# Reshaping a minibinder's interface with an RCK C-terminal domain protein

## The starting design

The target is a bacterial RCK C-terminal domain-containing protein, and the binder is a 63-residue minibinder.

Target sequence: MKIKTIDIPSVGKRYDITTESNSKFVLIDYFSGLKEIYILKDNQTIGSIKLNNDEANQLAILLSRMFLKDFLEKRIDVIFQSLAIETVKIEEDFKSINKTIEEIKFRTFTRTYIIAIIRNERPLVMPQPSEKILENDILVLLGNIEDIEKAKIYLKNLKT

Starting binder sequence: QTLEELREELAKKAQIFLSAKRKYQEAKKKKKDPEDIEKAREAFKIAYRQFKRTVIAYLELEN

The predicted pose of the binder on its target:
Amino acid sequence: MKIKTIDIPSVGKRYDITTESNSKFVLIDYFSGLKEIYILKDNQTIGSIKLNNDEANQLAILLSRMFLKDFLEKRIDVIFQSLAIETVKIEEDFKSINKTIEEIKFRTFTRTYIIAIIRNERPLVMPQPSEKILENDILVLLGNIEDIEKAKIYLKNLKT
Amino acid sequence: QTLEELREELAKKAQIFLSAKRKYQEAKKKKKDPEDIEKAREAFKIAYRQFKRTVIAYLELEN
Repeated sequence: MKIKTIDIPSVGKRYDITTESNSKFVLIDYFSGLKEIYILKDNQTIGSIKLNNDEANQLAILLSRMFLKDFLEKRIDVIFQSLAIETVKIEEDFKSINKTIEEIKFRTFTRTYIIAIIRNERPLVMPQPSEKILENDILVLLGNIEDIEKAKIYLKNLKT
Repeated sequence: QTLEELREELAKKAQIFLSAKRKYQEAKKKKKDPEDIEKAREAFKIAYRQFKRTVIAYLELEN
């Protein structure tokens, strides 16, 4: 595919595109975020379309043959760097003992997820909000580092 | 690729992550050969990354 790029001051960028099959079209990417495509045949414009930014994004997904899975994997990569996983053992002096995740409003007060409870050497992944926290449980926490440290203190003391 | 399939994968990866973490912590505590500590550290990093990716995938799909 041959692409000629032309900067248009105050307007945006123009792309003159010739495909391997000798199809020709012009893409105009306005600074406003509007996109226009002009289809050419025999050096004449035979049609045009306008796309807003959201429509252009949807078309890009369709043209790339991108499955929902591939889009999610790219989003996962961005989120991956911002979050950490830490463990905390529920010792006998923790005030969270015998309380449910829902009862202590854990996510609300800590902005942290309990993604697993390790009990009797077995993982209970994605525990229901009604699950009780027991002595000697190992909680697996997901959140940013600062929130996780506050969450460990909250599990021990239940004070905001 | 259902939430149930991801929950099963999470359980497996959680076990691998916890085992690798324990082995790495034990290697440091017992002051094993530096090469053995580094090998345990690399295994833990791989397990941590795989578990974290699976958790985030689950949370994105749940929404």

Every structure and binding outcome described here comes from computational prediction, and none has been measured.

The binder lays two helices against the target. On the first, Arg7 hydrogen-bonds to the backbone of target Val125 and Met126, and the following turns run past target Pro123, Ile118, Ile85 and Thr87. On the second, Phe51 rests on the target's strand residues Ile85, Ile115 and Val140, while Tyr48 and Lys52 hydrogen-bond to the target backbone. Binder Arg53, Ile56 and Glu60 face a target helix that carries Arg75, Ile76, Asp77, Ile79 and Phe80.

Each candidate is built from, and compared with, the best design so far, called the reference. The starting design is the first reference.

## Ile56→Thr

Binder Ile56, on the second helix, nestles against target Ile76, Ile79 and Phe80. With threonine in its place, predicted affinity falls sharply, and the change is dropped.

The candidate cannot be placed on the target with confidence. Threonine is branched like isoleucine, but it is smaller and carries a hydroxyl, so it probably covers this hydrophobic patch poorly.

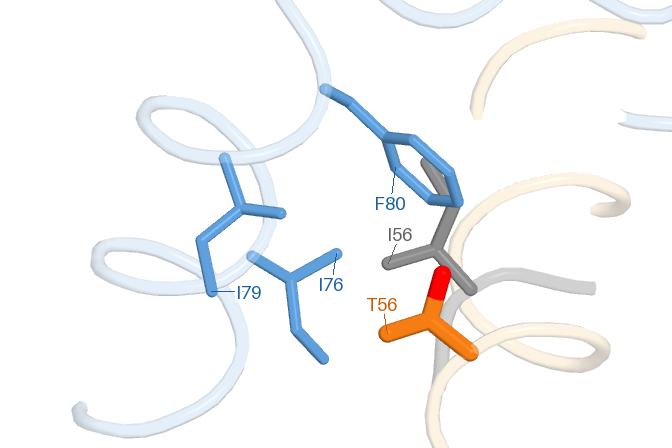
Ile56→Thr beside target Ile76, Ile79 and Phe80, with the old side chain in gray, the new one in orange and target residues in blue. Throughout, dashed lines are the polar contacts of just the one model drawn; the text follows the consensus of the predictions, so the two can differ.

## Leu59→Val

Near the end of the binder's second helix, Leu59 touches target Tyr113 and Met126. The predicted effect of valine is negative, so leucine stays.

Val59 still meets Tyr113 but loses Met126. The shorter side chain seems to lack the necessary reach, and valine is also generally less comfortable in a helix.

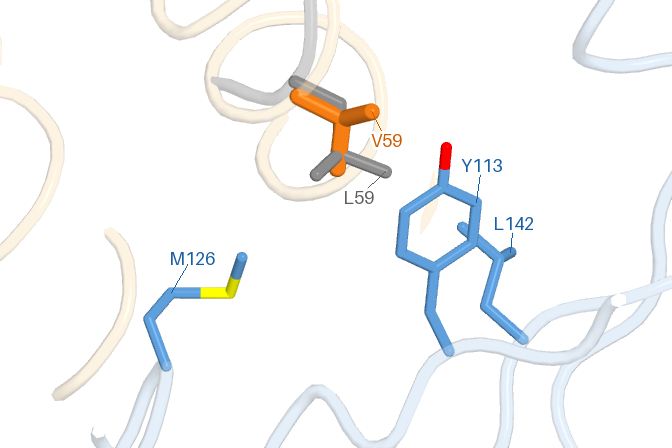
Leu59→Val with target Tyr113, Met126 and Leu142.

## Lys21→Thr/Ile56→Tyr

This candidate alters both binder helices. Lys21 hydrogen-bonds to target Thr87, and Ile56 covers target Ile76, Ile79 and Phe80. Together the changes are expected to reduce affinity greatly, and neither is kept.

No reliable binding arrangement emerges. Tyrosine may be too bulky for the space isoleucine occupies, and threonine may fall short of Thr87, but their effects cannot be separated.

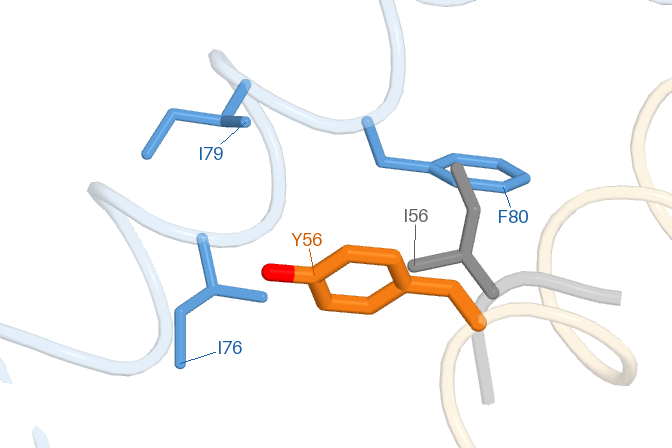
Ile56→Tyr with target Ile76, Ile79 and Phe80.

## Arg53→Tyr

Binder Arg53 forms a salt bridge with target Asp77 and leans on target Phe80. Tyrosine leaves predicted affinity about level, and the reference keeps arginine.

Tyr53 gives up the salt bridge and lies against target Ile76 and Phe80. Nonpolar contact from the ring plausibly makes up for the lost charge pair.

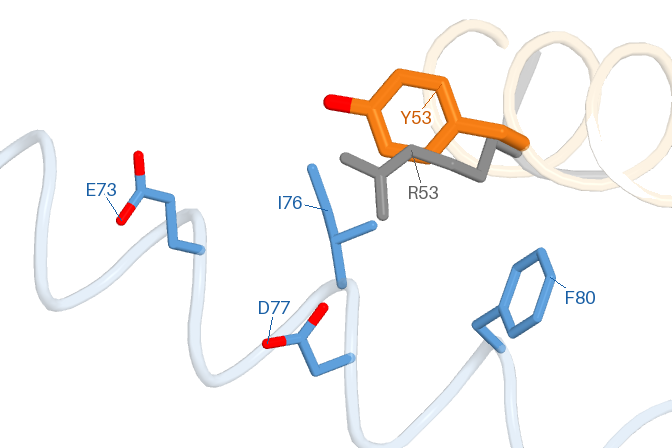
Arg53→Tyr with target Glu73, Ile76, Asp77 and Phe80.

## Arg7→Leu

Early in the binder's first helix, Arg7 hydrogen-bonds to the backbone of target Val125 and Met126. Leucine has a strongly negative predicted effect and is set aside.

The binder's position becomes uncertain. Leucine's side chain cannot donate hydrogen bonds, which suggests that arginine's hold on the target backbone helps anchor this end of the helix.

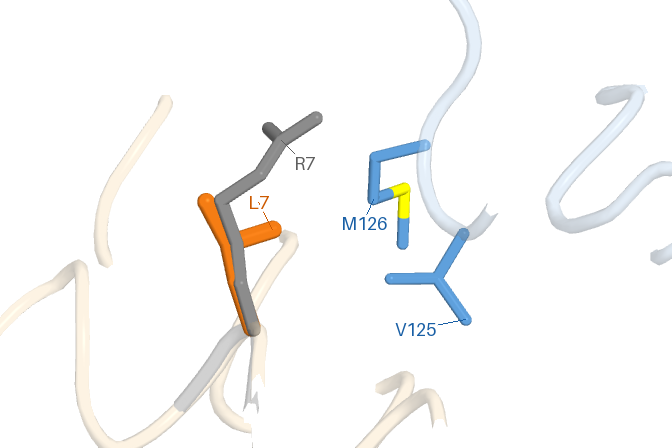
Arg7→Leu, laid onto the earlier design's pose, with target Val125 and Met126.

## Ala11→Gln

One turn along the same helix, binder Ala11 touches target Val125. Predicted affinity rises with glutamine, and this candidate becomes the reference.

Gln11 keeps the Val125 contact and extends to target Pro123, resting against it and hydrogen-bonding to its backbone. Binder Leu18 also gains contact with Pro123. The likely benefit is that a longer, polar side chain reaches a backbone group that alanine leaves unused.

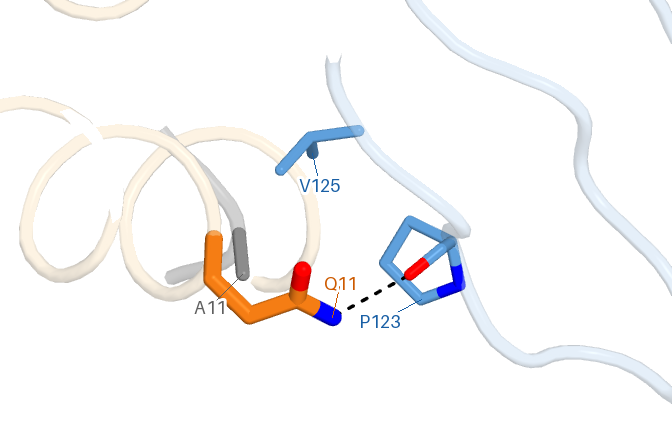
Ala11→Gln with target Pro123 and Val125.

## Tyr58→Gln

In the reference, which now carries Gln11, binder Tyr58 lies against Met126 in a target loop. Glutamine here is expected to reduce affinity by a wide margin, so tyrosine is retained.

The prediction gives no dependable pose to inspect. Methionine often associates well with aromatic rings, and a flexible amide is probably a poor substitute for that broad surface.

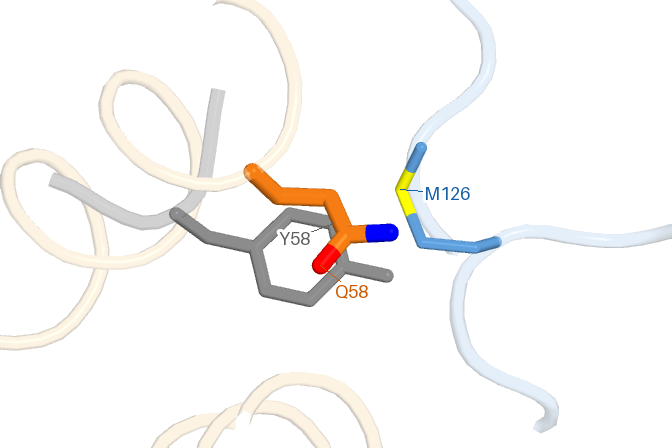
Tyr58→Gln with target Met126.

## Arg49→Glu

Binder Arg49, on the second helix, contacts target Phe80. When glutamate reverses its charge, predicted affinity falls, and the reference stands.

Glu49 still touches Phe80, while on the other helix binder Leu18 loses target Pro123. The local contacts do not explain the decline, although less favorable electrostatics could contribute.

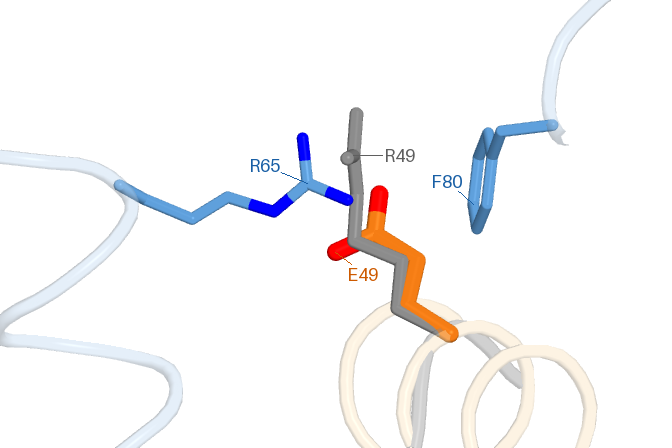
Arg49→Glu with target Arg65 and Phe80, the old binder laid onto the new pose.

## Arg53→Ser

In the current reference, binder Arg53 lies across target Ile76 and Phe80 and pairs with target Asp77. The predicted effect of serine is negative, and it is not adopted.

Ser53 only grazes Phe80, and the binder shifts: its Ile56 loses target Ile76, and its Glu60 loses target Ile79. Since tyrosine is tolerated here without a salt bridge, lost bulk is a likelier cause than lost charge alone.

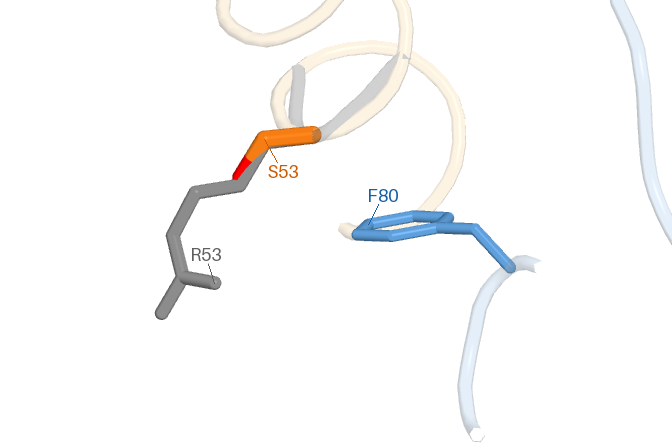
Arg53→Ser with target Phe80, the old binder laid onto the new pose.

## Arg49→Glu/Ile56→Tyr

Binder Arg49 and Ile56 both touch target Phe80, and Ile56 also meets target Ile76 and Ile79. Predicted affinity falls steeply for this pair, which is discarded.

The complex can no longer be modelled with confidence. Glu49 alone costs less, so Tyr56 probably adds to the damage. Taken with the threonine result, this suggests that position 56 needs both hydrophobic character and a particular size.

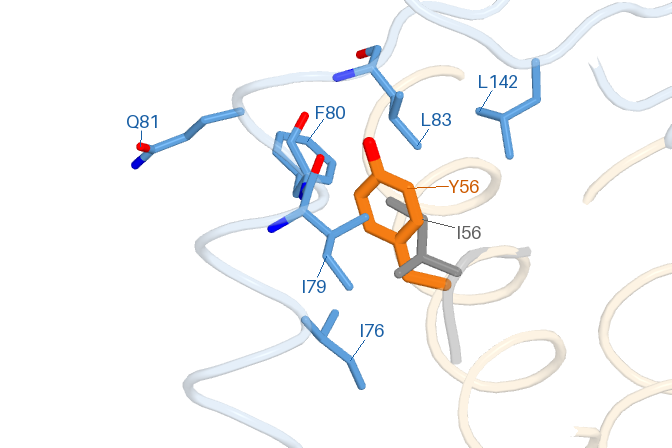
Ile56→Tyr, laid onto the earlier design's pose, with target residues including Ile76, Ile79 and Phe80.

## Arg53→Ser/Glu60→Asp

Both changes shorten binder side chains facing the target helix. Arg53 engages target Ile76, Asp77 and Phe80, while Glu60 forms a salt bridge with target Arg75 and touches Ile79. The combination is expected to reduce affinity and is left behind.

Neither new residue holds a steady contact. Binder Arg49 loses target Phe80 and binder Ile56 loses target Ile79, though binder Lys52 gains packing against target Leu83. Aspartate apparently lacks glutamate's reach, but Ser53 is unfavorable by itself, so the cost of Asp60 is unclear.

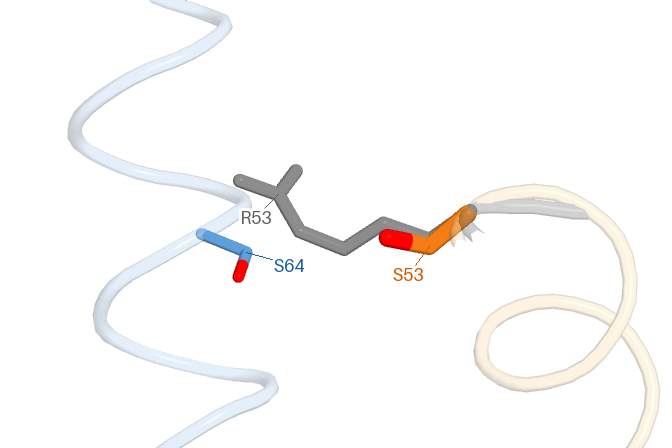
Arg53→Ser with target Ser64, the old binder laid onto the new pose.

## Gln15→Asp/Leu18→Tyr

On the binder's first helix, Gln15 touches target Pro123, and Leu18 touches target Ile118 and Pro123. The predicted effect is strongly positive, and both changes join Gln11 in a new reference.

Tyr18 keeps leucine's partners and also reaches Glu121 in a target loop, lying against it and forming a hydrogen bond. Asp15 only brushes Pro123. Nearby, binder Arg22 gains a salt bridge with Glu121, and binder Gln11 trades its packing against Pro123 for a hydrogen bond to the backbone of target Val125.

Tyrosine's nonpolar ring and polar tip seem well matched to a hydrophobic surface bordered by an acidic residue. Neither change is tested alone, however, so the credit belongs to the pair.

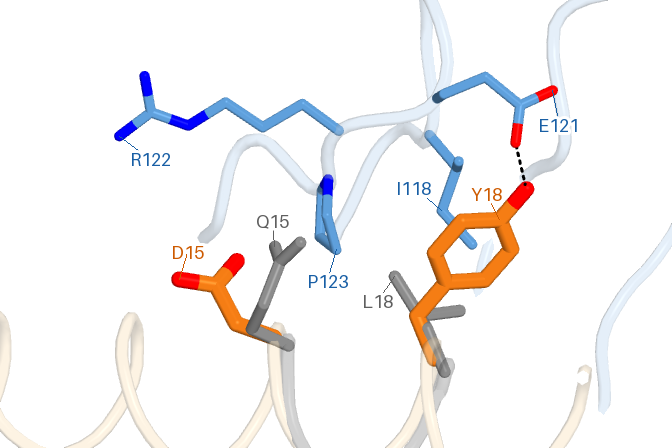
Gln15→Asp/Leu18→Tyr with target Ile118, Glu121, Arg122 and Pro123.

## Leu59→Trp/Glu60→Gln

In this reference, binder Leu59 rests on target Tyr113, while binder Glu60 touches target Arg75 and Ile79 and forms a salt bridge with the former. With tryptophan and glutamine, predicted affinity falls, so neither goes forward.

Trp59 finds no partner beyond Tyr113. Gln60 keeps Ile79 but has a hydrogen bond to Arg75 in place of the salt bridge. Farther away, binder Gln11 loses its bond to target Val125, and binder Tyr18 loses target Pro123. The missing charge or an adjustment around the larger ring could be responsible.

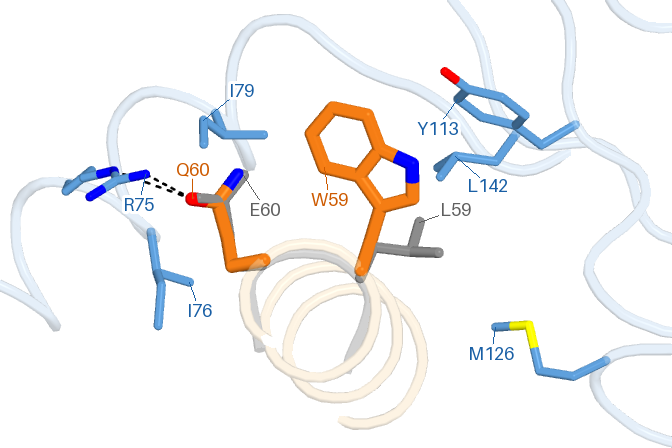
Leu59→Trp/Glu60→Gln with target residues including Arg75, Ile79, Tyr113 and Met126.

## Lys52→Tyr/Leu59→Tyr

Binder Lys52 hydrogen-bonds to the backbone of target Phe80 and Leu83 and lies along Phe80 and Ile85. Binder Leu59 contacts target Tyr113. Tyrosine at both positions is expected to reduce affinity severely, and the reference is unchanged.

No trustworthy placement is found. Lysine's slender chain and terminal amine probably suit the backbone carbonyls near the end of the target helix better than a rigid ring does. Tyr59 may share the blame.

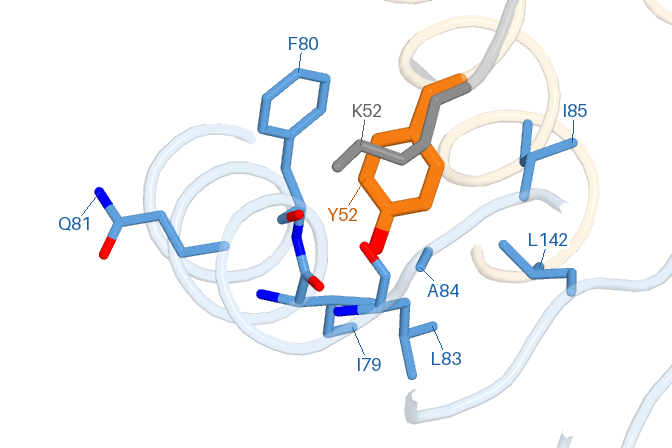
Lys52→Tyr, laid onto the earlier design's pose, with target residues including Phe80, Leu83 and Ile85.

## Gln50→Asp/Arg53→Tyr

Binder Gln50 has no lasting contact with the target. Binder Arg53 now forms salt bridges with target Glu73 and Asp77 while covering Ile76 and Phe80. The predicted effect is roughly neutral, and the pair is not taken up.

Asp50 also stays out of contact, and Tyr53 preserves the packing against Ile76 and Phe80. Once again, a large side chain covering this patch appears able to do without the salt bridges.

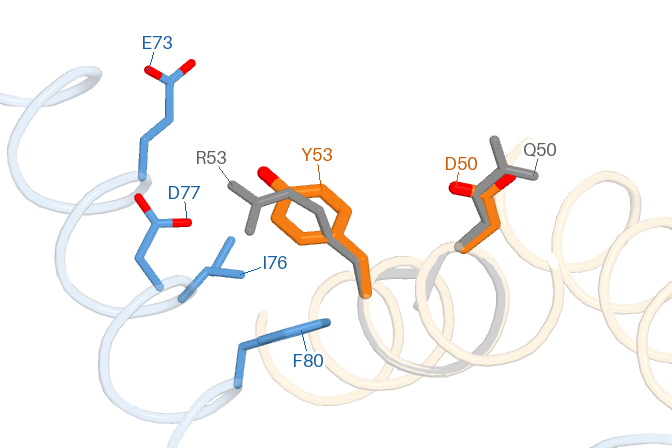
Gln50→Asp/Arg53→Tyr with target Glu73, Ile76, Asp77 and Phe80.

## Glu42→Gln

Binder Glu42 sits on the second helix without a regular partner on the target. Predicted affinity is essentially unchanged by glutamine, and glutamate remains.

Gln42 finds no partner either, so the position probably lies too far from the interface for this loss of charge to matter.

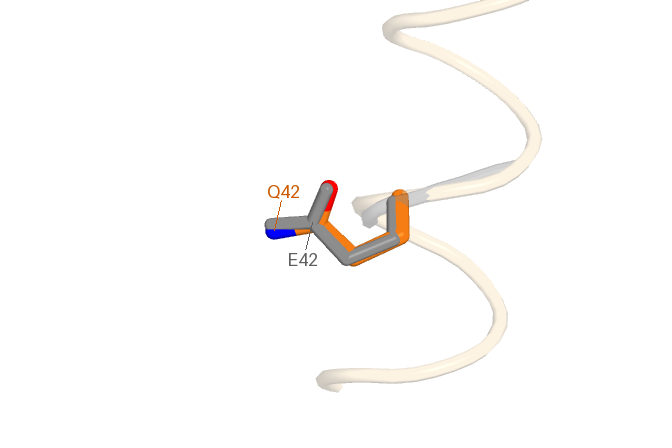
Glu42→Gln, with no target residue close enough to be drawn.

## Gln11→Phe/Arg49→Ile

Binder Gln11 hydrogen-bonds to the backbone of target Pro123 and Val125 and rests against Val125. Binder Arg49 touches target Phe80. With both made hydrophobic, predicted affinity falls a long way, and the reference holds.

Phe11 contacts Pro123 and Val125 without the hydrogen bonds, and Ile49 keeps Phe80. Binder Tyr18 loses target Pro123 and gains Ile138, while binder Arg53 loses target Ile76. Losing glutamine's backbone bonds is a plausible cause, consistent with its advantage over alanine, but removing Arg49 may also count.

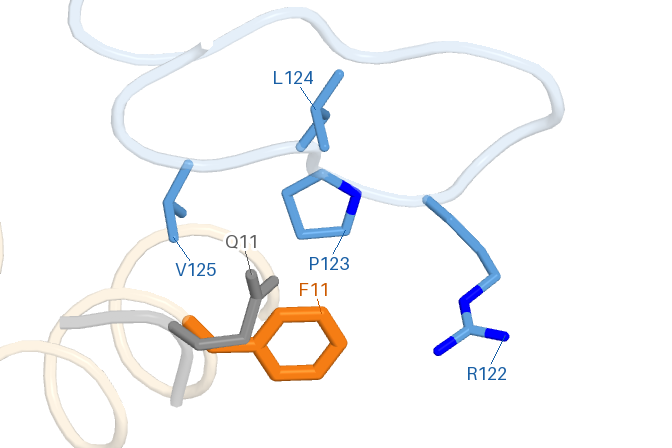
Gln11→Phe with target Arg122, Pro123, Leu124 and Val125.

## The final design

The best design overall carries Ala11→Gln/Gln15→Asp/Leu18→Tyr. Its predicted affinity is far above that of the starting design, and its interface is modelled with confidence.

Final binder sequence: QTLEELREELQKKADIFYSAKRKYQEAKKKKKDPEDIEKAREAFKIAYRQFKRTVIAYLELEN

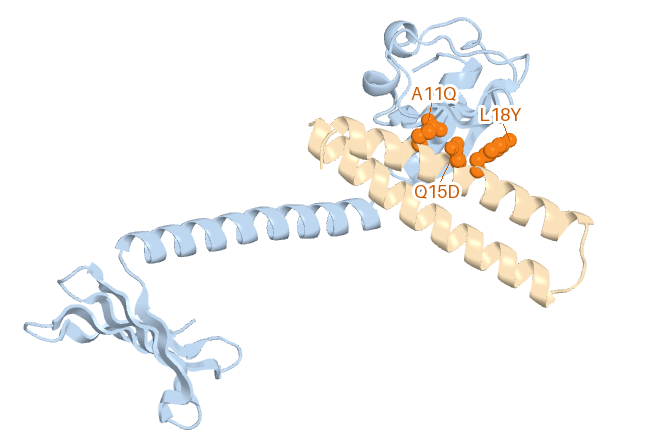
The whole final complex, with the target in pale blue, the binder in pale orange and the side chains that differ from the start as orange spheres.

## What this target wants from a binder

Along the binder's first helix, the predictions favor side chains that reach hydrogen-bonding partners between target Glu121 and Met126. Arg7 and Gln11 engage the backbone there, and candidates with hydrophobic replacements fare much worse. Tyr18, favored in combination with Asp15, covers target Ile118 and Pro123 and joins binder Arg22 in engaging Glu121.

On the second helix, the predictions favor preserving the existing fit. Position 56 calls for a medium-sized hydrophobic residue such as isoleucine, position 58 for tyrosine's ring against target Met126, and position 59 for leucine against target Tyr113. Position 53 accepts arginine or tyrosine, either being large enough to cover target Ile76 and Phe80, and position 49 prefers arginine to glutamate. Binder Lys52 and Glu60 look worth keeping for their polar contacts, though the evidence comes only from paired changes. Binder Tyr48, Phe51 and Val55 sit on the target's strands but remain untested.

The predictions argue against shortening side chains at binder positions 53, 56, 58 and 59, and against giving up hydrogen bonds to the target backbone. They also disfavor, less certainly, new aromatic rings at positions 52, 56 and 59. The changes tried outside the contact surface, at positions 42 and 50, show no predicted benefit.